# Reading a nanobody interface on MqsR, mutation by mutation

A histidine sits on a strand of our target, offering a partner both a ring to lean on and a hydrogen bond. The target is MqsR, the bacterial motility quorum-sensing regulator, and our binder is a nanobody. Every structure and outcome here reflects a prediction model's view of the interface, and none comes from the bench.

Here is the target: MEKRRAHYDLRAIQAQMSTVAGLRMTVTARHDALRAGVSLQAAVSIIQTLDQTCFYKSMTTHRSHDVWQDVYHGSWRGRMLYIKFQQDATGYFTISFKDI

And here is the starting nanobody: EVQLQASGGGLVQAGGSLRLSCAASGRTSSIYLMAWFRQAPGKEREFVTAINWKTDYSSYTDSVKGRFTISRDNAKNTVYLEMNSLKPEDTAVYYCATTELPVAARGFTPKNFQYWGQGTQVTVSS

Folding the sequences together gives this model.
Amino acid sequence: MEKRRAHYDLRAIQAQMSTVAGLRMTVTARHDALRAGVSLQAAVSIIQTLDQTCFYKSMTTHRSHDVWQDVYHGSWRGRMLYIKFQQDATGYFTISFKDI
Amino acid sequence: EVQLQASGGGLVQAGGSLRLSCAASGRTSSIYLMAWFRQAPGKEREFVTAINWKTDYSSYTDSVKGRFTISRDNAKNTVYLEMNSLKPEDTAVYYCATTELPVAARGFTPKNFQYWGQGTQVTVSS
């Protein structure tokens, strides 16, 4: 399922993700960020610069029991990044962070 | 690459309205943002507004918020700038521009936009 409107408040995500620990990256997201040449501190900086014009889509998977995932586009060294956020009971996660 | 045609400028009294158009052609599928910039005589080109090509999310410089509205017609590959409550300070050549990459909030500068239309003159008389 997809929609063209952000599900989560980007400012709340940015408030949590002001430090590397706050990114709460999955193992895959962390690995892909580093493979793209983005240090974890750079990832914090990239996320802090996002605004609503960077939003791409919100989506669910049937496996996630209708949990929404918000996708933003970033830019790094002239390449587009795919950055995806999800929430659970404890806060926000960065579940994708890769070049495209 | 991408070609842009801006139109709709003119002379208007203060408090009046104008609608600018920017038609895109060429590789329009590569467009990420469409933006309007303006340049008054003797000043640097400054950001006015931008719209995400797919989501219609937009951003505005503070001096135009509430008076200007950017919108997109998907079928025509065209964006519009509705300008209301015009002031003499809005007098400028207005340019449309595109980029293929997202920009940070601080990245709405001319250097981050790759394709530019010819300007259209907007003149607001008192």

We number each chain sequentially, without an antibody scheme. The binder's CDR1 places Tyr32 against that histidine, target His73. CDR2 lies along target residues 52 to 56 and the N-terminal loop, while CDR3 reaches target Thr49 and the stretch from His73 to Met80. We compare each variant with the best design so far, which we call the reference.

## 1. p.Tyr32Leu

We begin in CDR1 with p.Tyr32Leu, and the predicted effect is strongly negative. The tyrosine hydrogen-bonds to target His73 and the Cys54 backbone, and rests against His73 and Met80. Leucine lacks both ring and hydroxyl, which may explain why the binder can no longer be placed reliably.

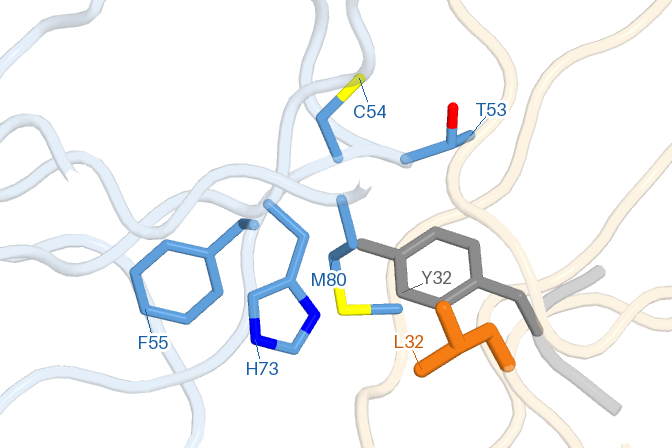
Here is p.Tyr32Leu, old side chain gray and new orange, with target Cys54, His73 and Met80 in blue. Throughout, dashed lines are the polar contacts of just the one model drawn; some don't hold up in repeat predictions, and the text doesn't count them.

## 2. p.Glu100Arg

Reversing a CDR3 charge with p.Glu100Arg has a positive predicted effect. Glutamate only grazes target Met80, and arginine grazes Met80 and Gly78, so the contacts do little to explain the gain. Longer-range electrostatics may contribute. This variant becomes the reference.

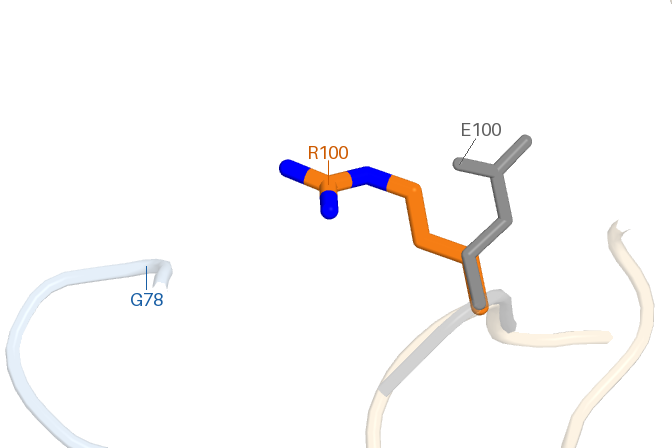
We see p.Glu100Arg beside target Gly78.

## 3. p.Pro102Leu

For p.Pro102Leu, also in CDR3, the predicted effect is strongly negative. Proline fits against target His73, Gly74, Ser75 and Met80, whereas leucine keeps only His73 and Met80. Binder Tyr32 also loses its contacts with target Cys54 and Met80, suggesting that the compact proline helps seat its neighbours.

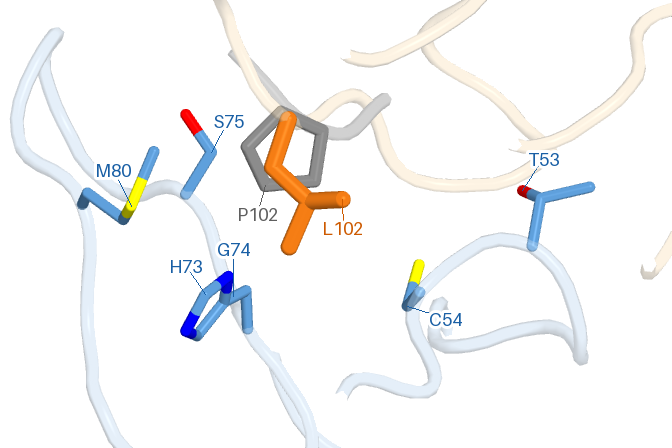
This is p.Pro102Leu with target His73, Gly74, Ser75 and Met80.

## 4. p.Thr55Leu

In CDR2, p.Thr55Leu comes out negative in the prediction. Threonine lies against target Tyr56, and leucine adds target Arg4 and Phe55. More contact brings no benefit here, perhaps because a small polar side chain suits this spot better.

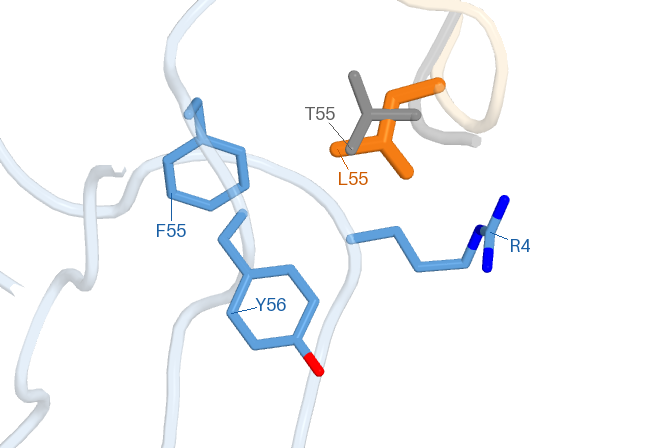
Target Arg4, Phe55 and Tyr56 appear with p.Thr55Leu.

## 5. p.Ala50Val and p.Pro102Ser

Pairing p.Ala50Val in CDR2 with p.Pro102Ser in CDR3 has a large negative predicted effect. Valine, like alanine, just brushes target Thr53. Serine gains a hydrogen bond to the target's His73 backbone but gives up Gly74 and Ser75. Losing proline is a plausible cause, though we cannot separate the two mutations.

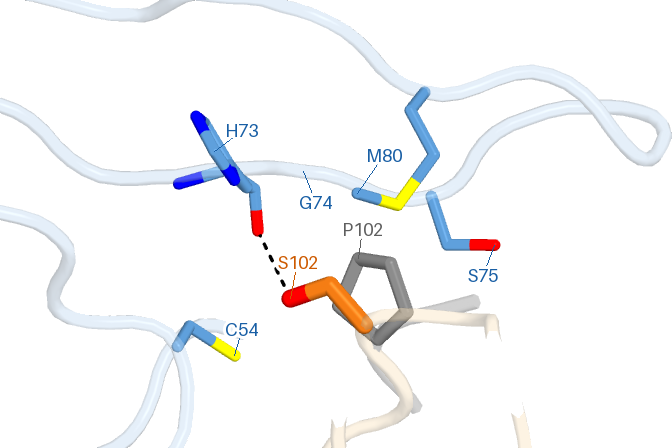
Here p.Pro102Ser is drawn with target His73, Gly74, Ser75 and Met80.

## 6. p.Tyr57His and p.Ser59Pro

Next come p.Tyr57His and p.Ser59Pro in CDR2, and their predicted effect is negative. Tyrosine covers target Arg5, Gln52 and Phe55 and hydrogen-bonds to the Ala6 backbone. The shorter histidine meets only target Gln52 and Thr53, while proline settles against Thr53. Binder Ser58 loses its bond to target Gln52, so both reach and loop shape may matter.

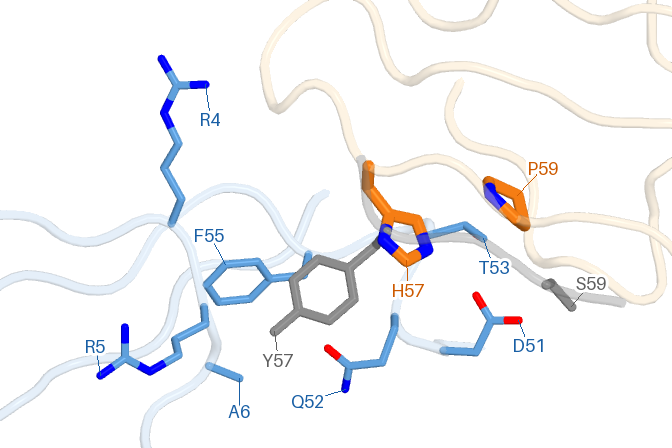
We see p.Tyr57His and p.Ser59Pro with target Arg5, Gln52, Thr53 and Phe55.

## 7. p.Tyr32Asn

Back in CDR1, p.Tyr32Asn gives a strongly negative predicted effect. No dependable binding arrangement emerges. Asparagine can form hydrogen bonds, but is probably too short to bridge target Cys54, His73 and Met80 as tyrosine does. Neither it nor the purely hydrophobic leucine stands in for that residue.

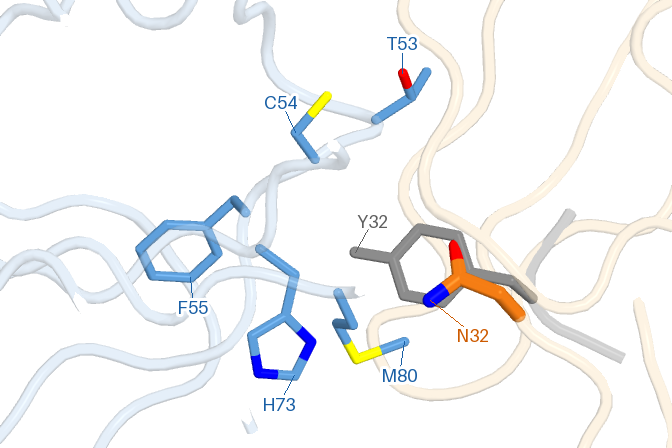
This view shows p.Tyr32Asn with target Cys54, His73 and Met80.

## 8. p.Lys54Arg and p.Ser59Asn

Together, p.Lys54Arg and p.Ser59Asn in CDR2 have a positive predicted effect. The old residues hardly reach the target. Now arginine lies against target Tyr56 and hydrogen-bonds to its backbone, while asparagine's amide bonds to target Asp51. Either longer side chain could be responsible, and both enter the reference.

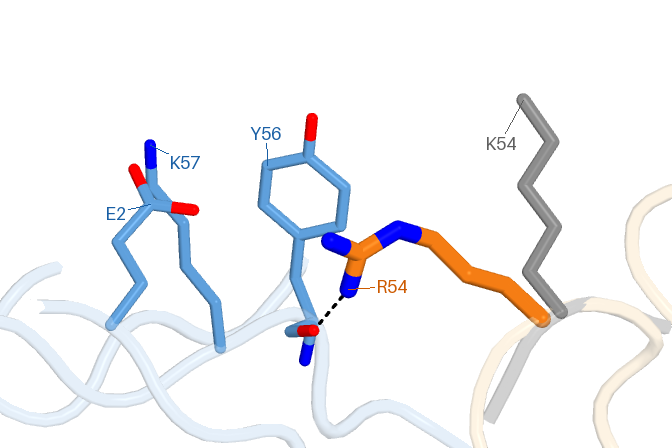
Target Glu2, Tyr56 and Lys57 are shown with p.Lys54Arg.

## 9. p.Thr55Leu

On this updated reference, p.Thr55Leu has a strongly negative predicted effect. Threonine already contacts target Phe55 and Tyr56, and leucine again adds Arg4. The contacts leave the penalty unexplained, but it now appears in two backgrounds.

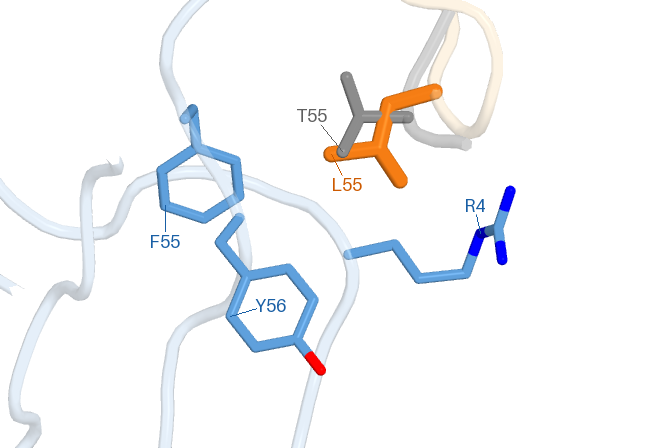
Here is p.Thr55Leu beside target Arg4, Phe55 and Tyr56.

## 10. p.Leu33Lys

The predicted effect of p.Leu33Lys in CDR1 is negative. Leucine rests on target Thr53, and lysine adds hydrogen bonds to that residue's side chain and backbone. However, binder Leu101 leaves target Gly78 and Met80, and binder Ser58 releases target Gln52. The local gain seems to cost fit elsewhere.

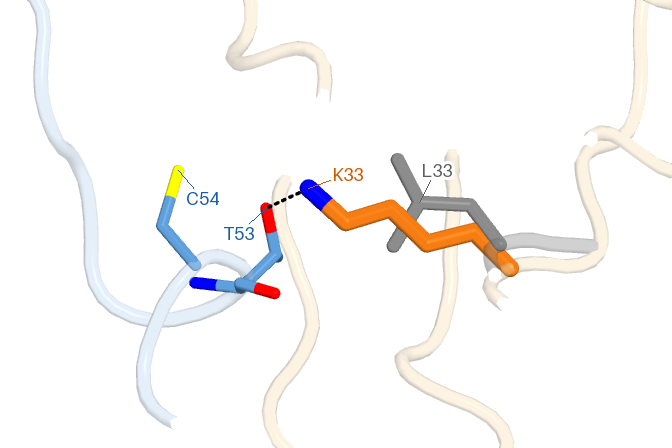
We see p.Leu33Lys with target Thr53 and Cys54.

## 11. p.Ala104Gly

With p.Ala104Gly in CDR3, the predicted effect is positive. Alanine presses on target Thr49, whereas glycine only skims Thr49, Asp51 and Cys54. Removing the methyl group may let the loop settle more comfortably. We carry the glycine forward.

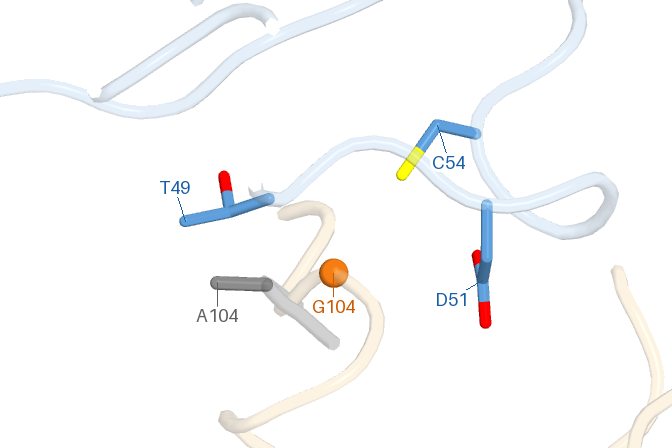
This is p.Ala104Gly near target Thr49, Asp51 and Cys54.

## 12. p.Ala50Ile and p.Tyr57Ser

Combining p.Ala50Ile and p.Tyr57Ser in CDR2 yields a negative predicted effect. Isoleucine still scarcely reaches target Thr53. Serine hydrogen-bonds to the target's Gln52 backbone, but loses tyrosine's broad packing and its bond to target Ala6. That trade may explain the result, although isoleucine could contribute.

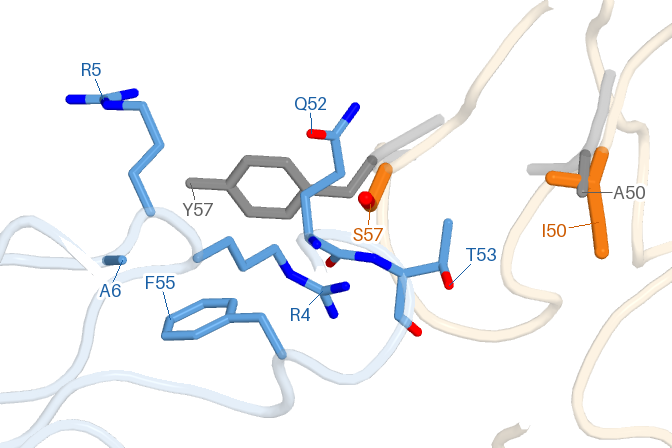
Both p.Tyr57Ser and p.Ala50Ile appear with target Arg5, Gln52, Thr53 and Phe55.

## 13. p.Asn52Gly

Removing a CDR2 side chain with p.Asn52Gly is strongly negative in the prediction. Asparagine hydrogen-bonds to the target's Thr53 backbone, while glycine makes no lasting contact. Binder Arg54 also loses its hold on target Tyr56, so the asparagine probably helps organize the loop.

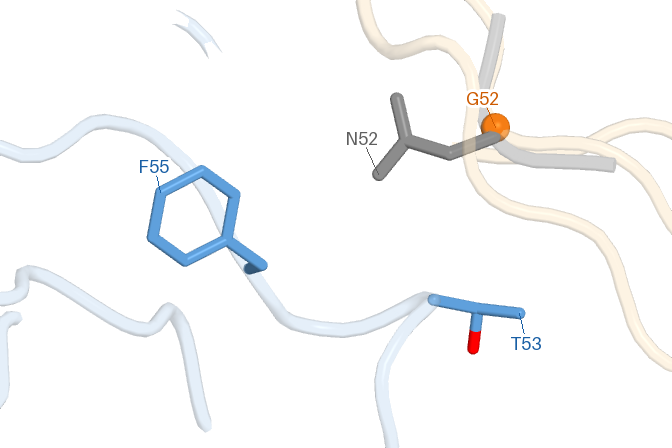
Target Thr53 and Phe55 accompany p.Asn52Gly.

## 14. p.Tyr32Gln and p.Tyr57Phe

For p.Tyr32Gln in CDR1 with p.Tyr57Phe in CDR2, we get a large negative predicted effect. Glutamine keeps only target Met80, losing His73 and Cys54. Phenylalanine preserves the ring's packing but has no hydroxyl for target Ala6. Earlier variants make binder position 32 the likelier cause, though this pair cannot settle it.

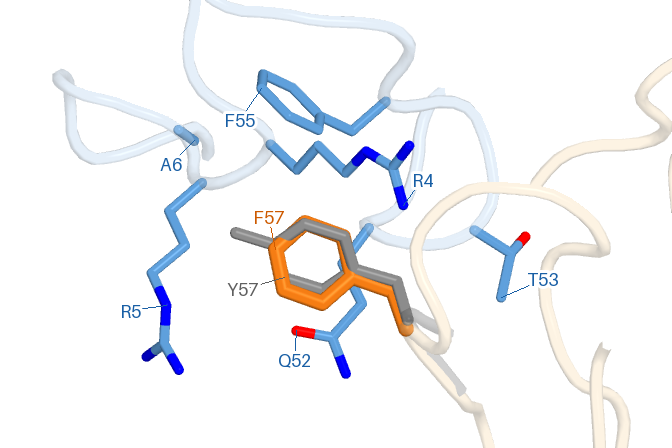
Here p.Tyr57Phe is shown with target Arg5, Ala6, Gln52 and Phe55.

## 15. p.Leu101Met and p.Gly104Ser

In CDR3, p.Leu101Met with p.Gly104Ser has an essentially neutral predicted effect. Methionine, also hydrophobic, keeps target Met80 and exchanges Gly78 for Arg79, while serine leans on target Thr49. Both may be tolerated, or their effects may cancel. The reference stays as it is.

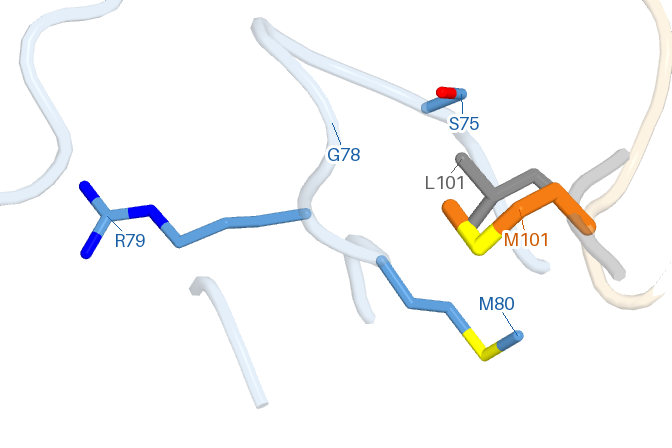
We see p.Leu101Met with target Gly78, Arg79 and Met80.

## 16. p.Tyr57Pro

A negative predicted effect follows from p.Tyr57Pro in CDR2. Proline retains target Gln52 but loses Arg5, Ala6 and Phe55, and binder Arg54 loses its hydrogen bonds to target Arg4 and Tyr56. The missing aromatic ring and a constrained backbone could both play a part.

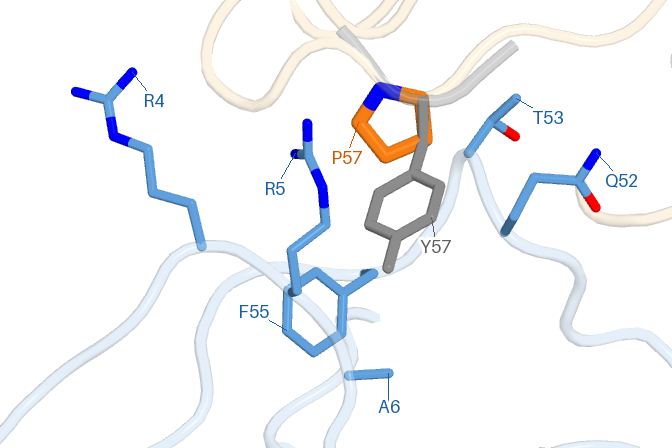
This view shows p.Tyr57Pro with target Arg5, Ala6, Gln52 and Phe55.

## 17. p.Ala50Leu and p.Leu101Asp

When p.Ala50Leu in CDR2 joins p.Leu101Asp in CDR3, the predicted effect is strongly negative. The binder's placement becomes too uncertain to read contacts. Aspartate puts a charge where leucine lay against target Gly78 and Met80, which is plausibly costly, but added bulk at binder position 50 may also matter.

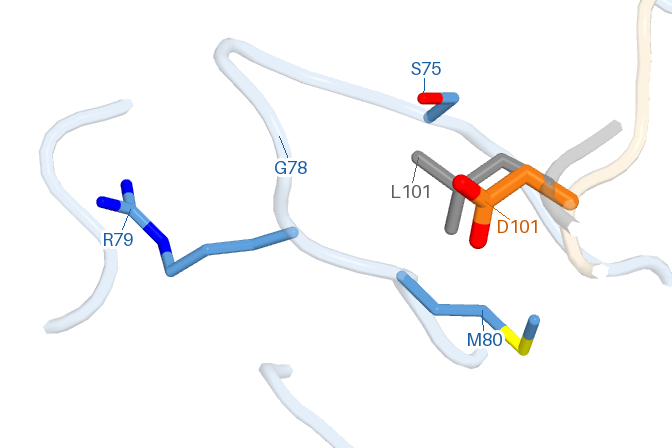
Target Gly78, Arg79 and Met80 are drawn with p.Leu101Asp.

## 18. p.Leu33Asp and p.Pro102Ile

Taking p.Leu33Asp in CDR1 with p.Pro102Ile in CDR3 gives a strongly negative predicted effect. Again we have no trustworthy complex to inspect. The cause could be a new charge near target Thr53, the loss of proline's fit around target His73, or both.

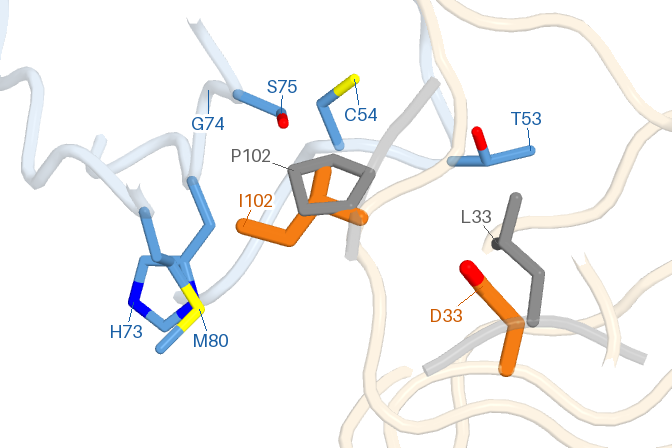
Here are p.Pro102Ile and p.Leu33Asp with target Thr53, Cys54, His73 and Met80.

## 19. p.Gly104Leu

Enlarging a CDR3 residue with p.Gly104Leu has a negative predicted effect. Leucine presses on target Thr49, which glycine only skims, and binder Pro102 loses target Cys54. Bulk may displace the loop, although variant 15 loses that same contact without a penalty.

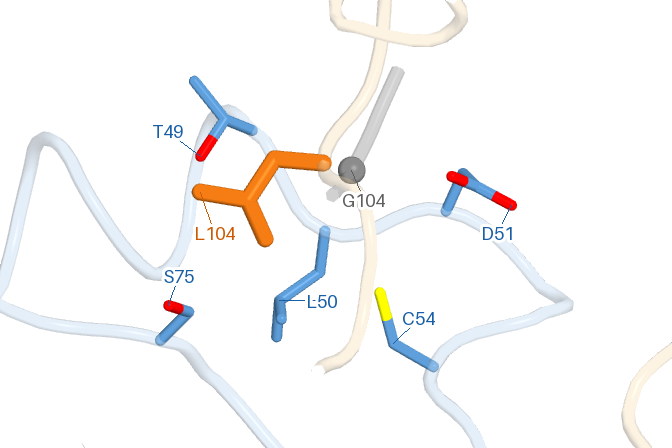
This is p.Gly104Leu with target Thr49, Asp51 and Cys54.

## The resulting design and its lessons

The best design overall is variant 11, which carries p.Lys54Arg, p.Ser59Asn, p.Glu100Arg and p.Ala104Gly. Against the start, their combined predicted effect is strongly positive, and the interface is modelled with confidence.

Here is its sequence: EVQLQASGGGLVQAGGSLRLSCAASGRTSSIYLMAWFRQAPGKEREFVTAINWRTDYSNYTDSVKGRFTISRDNAKNTVYLEMNSLKPEDTAVYYCATTRLPVGARGFTPKNFQYWGQGTQVTVSS

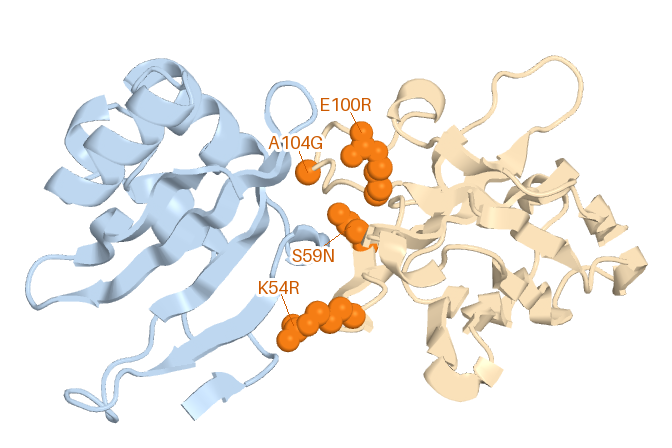
The whole final complex shows the target in pale blue and the binder in pale orange, with side chains that differ from the start as orange spheres.

So what does MqsR want from a binder? Around target His73 and Met80, the predictions favor a tyrosine at binder position 32 for both packing and hydrogen bonds, a compact proline at 102, and probably a hydrophobic residue at 101.

In CDR2, they favor Asn52 bonding to the target backbone, a small polar Thr55, and Tyr57 reaching the target's N-terminal loop. Binder Arg54 and Asn59 are favored as a pair of hydrogen-bonding residues, even though the arginine sits near the like charge of target Arg4. In CDR3, arginine is preferred to glutamate at 100, and glycine to alanine or leucine at 104.

The predictions advise against replacing the binder's Tyr32, Asn52, Tyr57 or Pro102, and against leucine at 55 or lysine at 33. Larger residues at binder position 50 appear only in unfavorable pairs, so their own cost remains unknown. Above all, the predictions favor preserving the fit of all three loops, since an added contact does not by itself make a better design.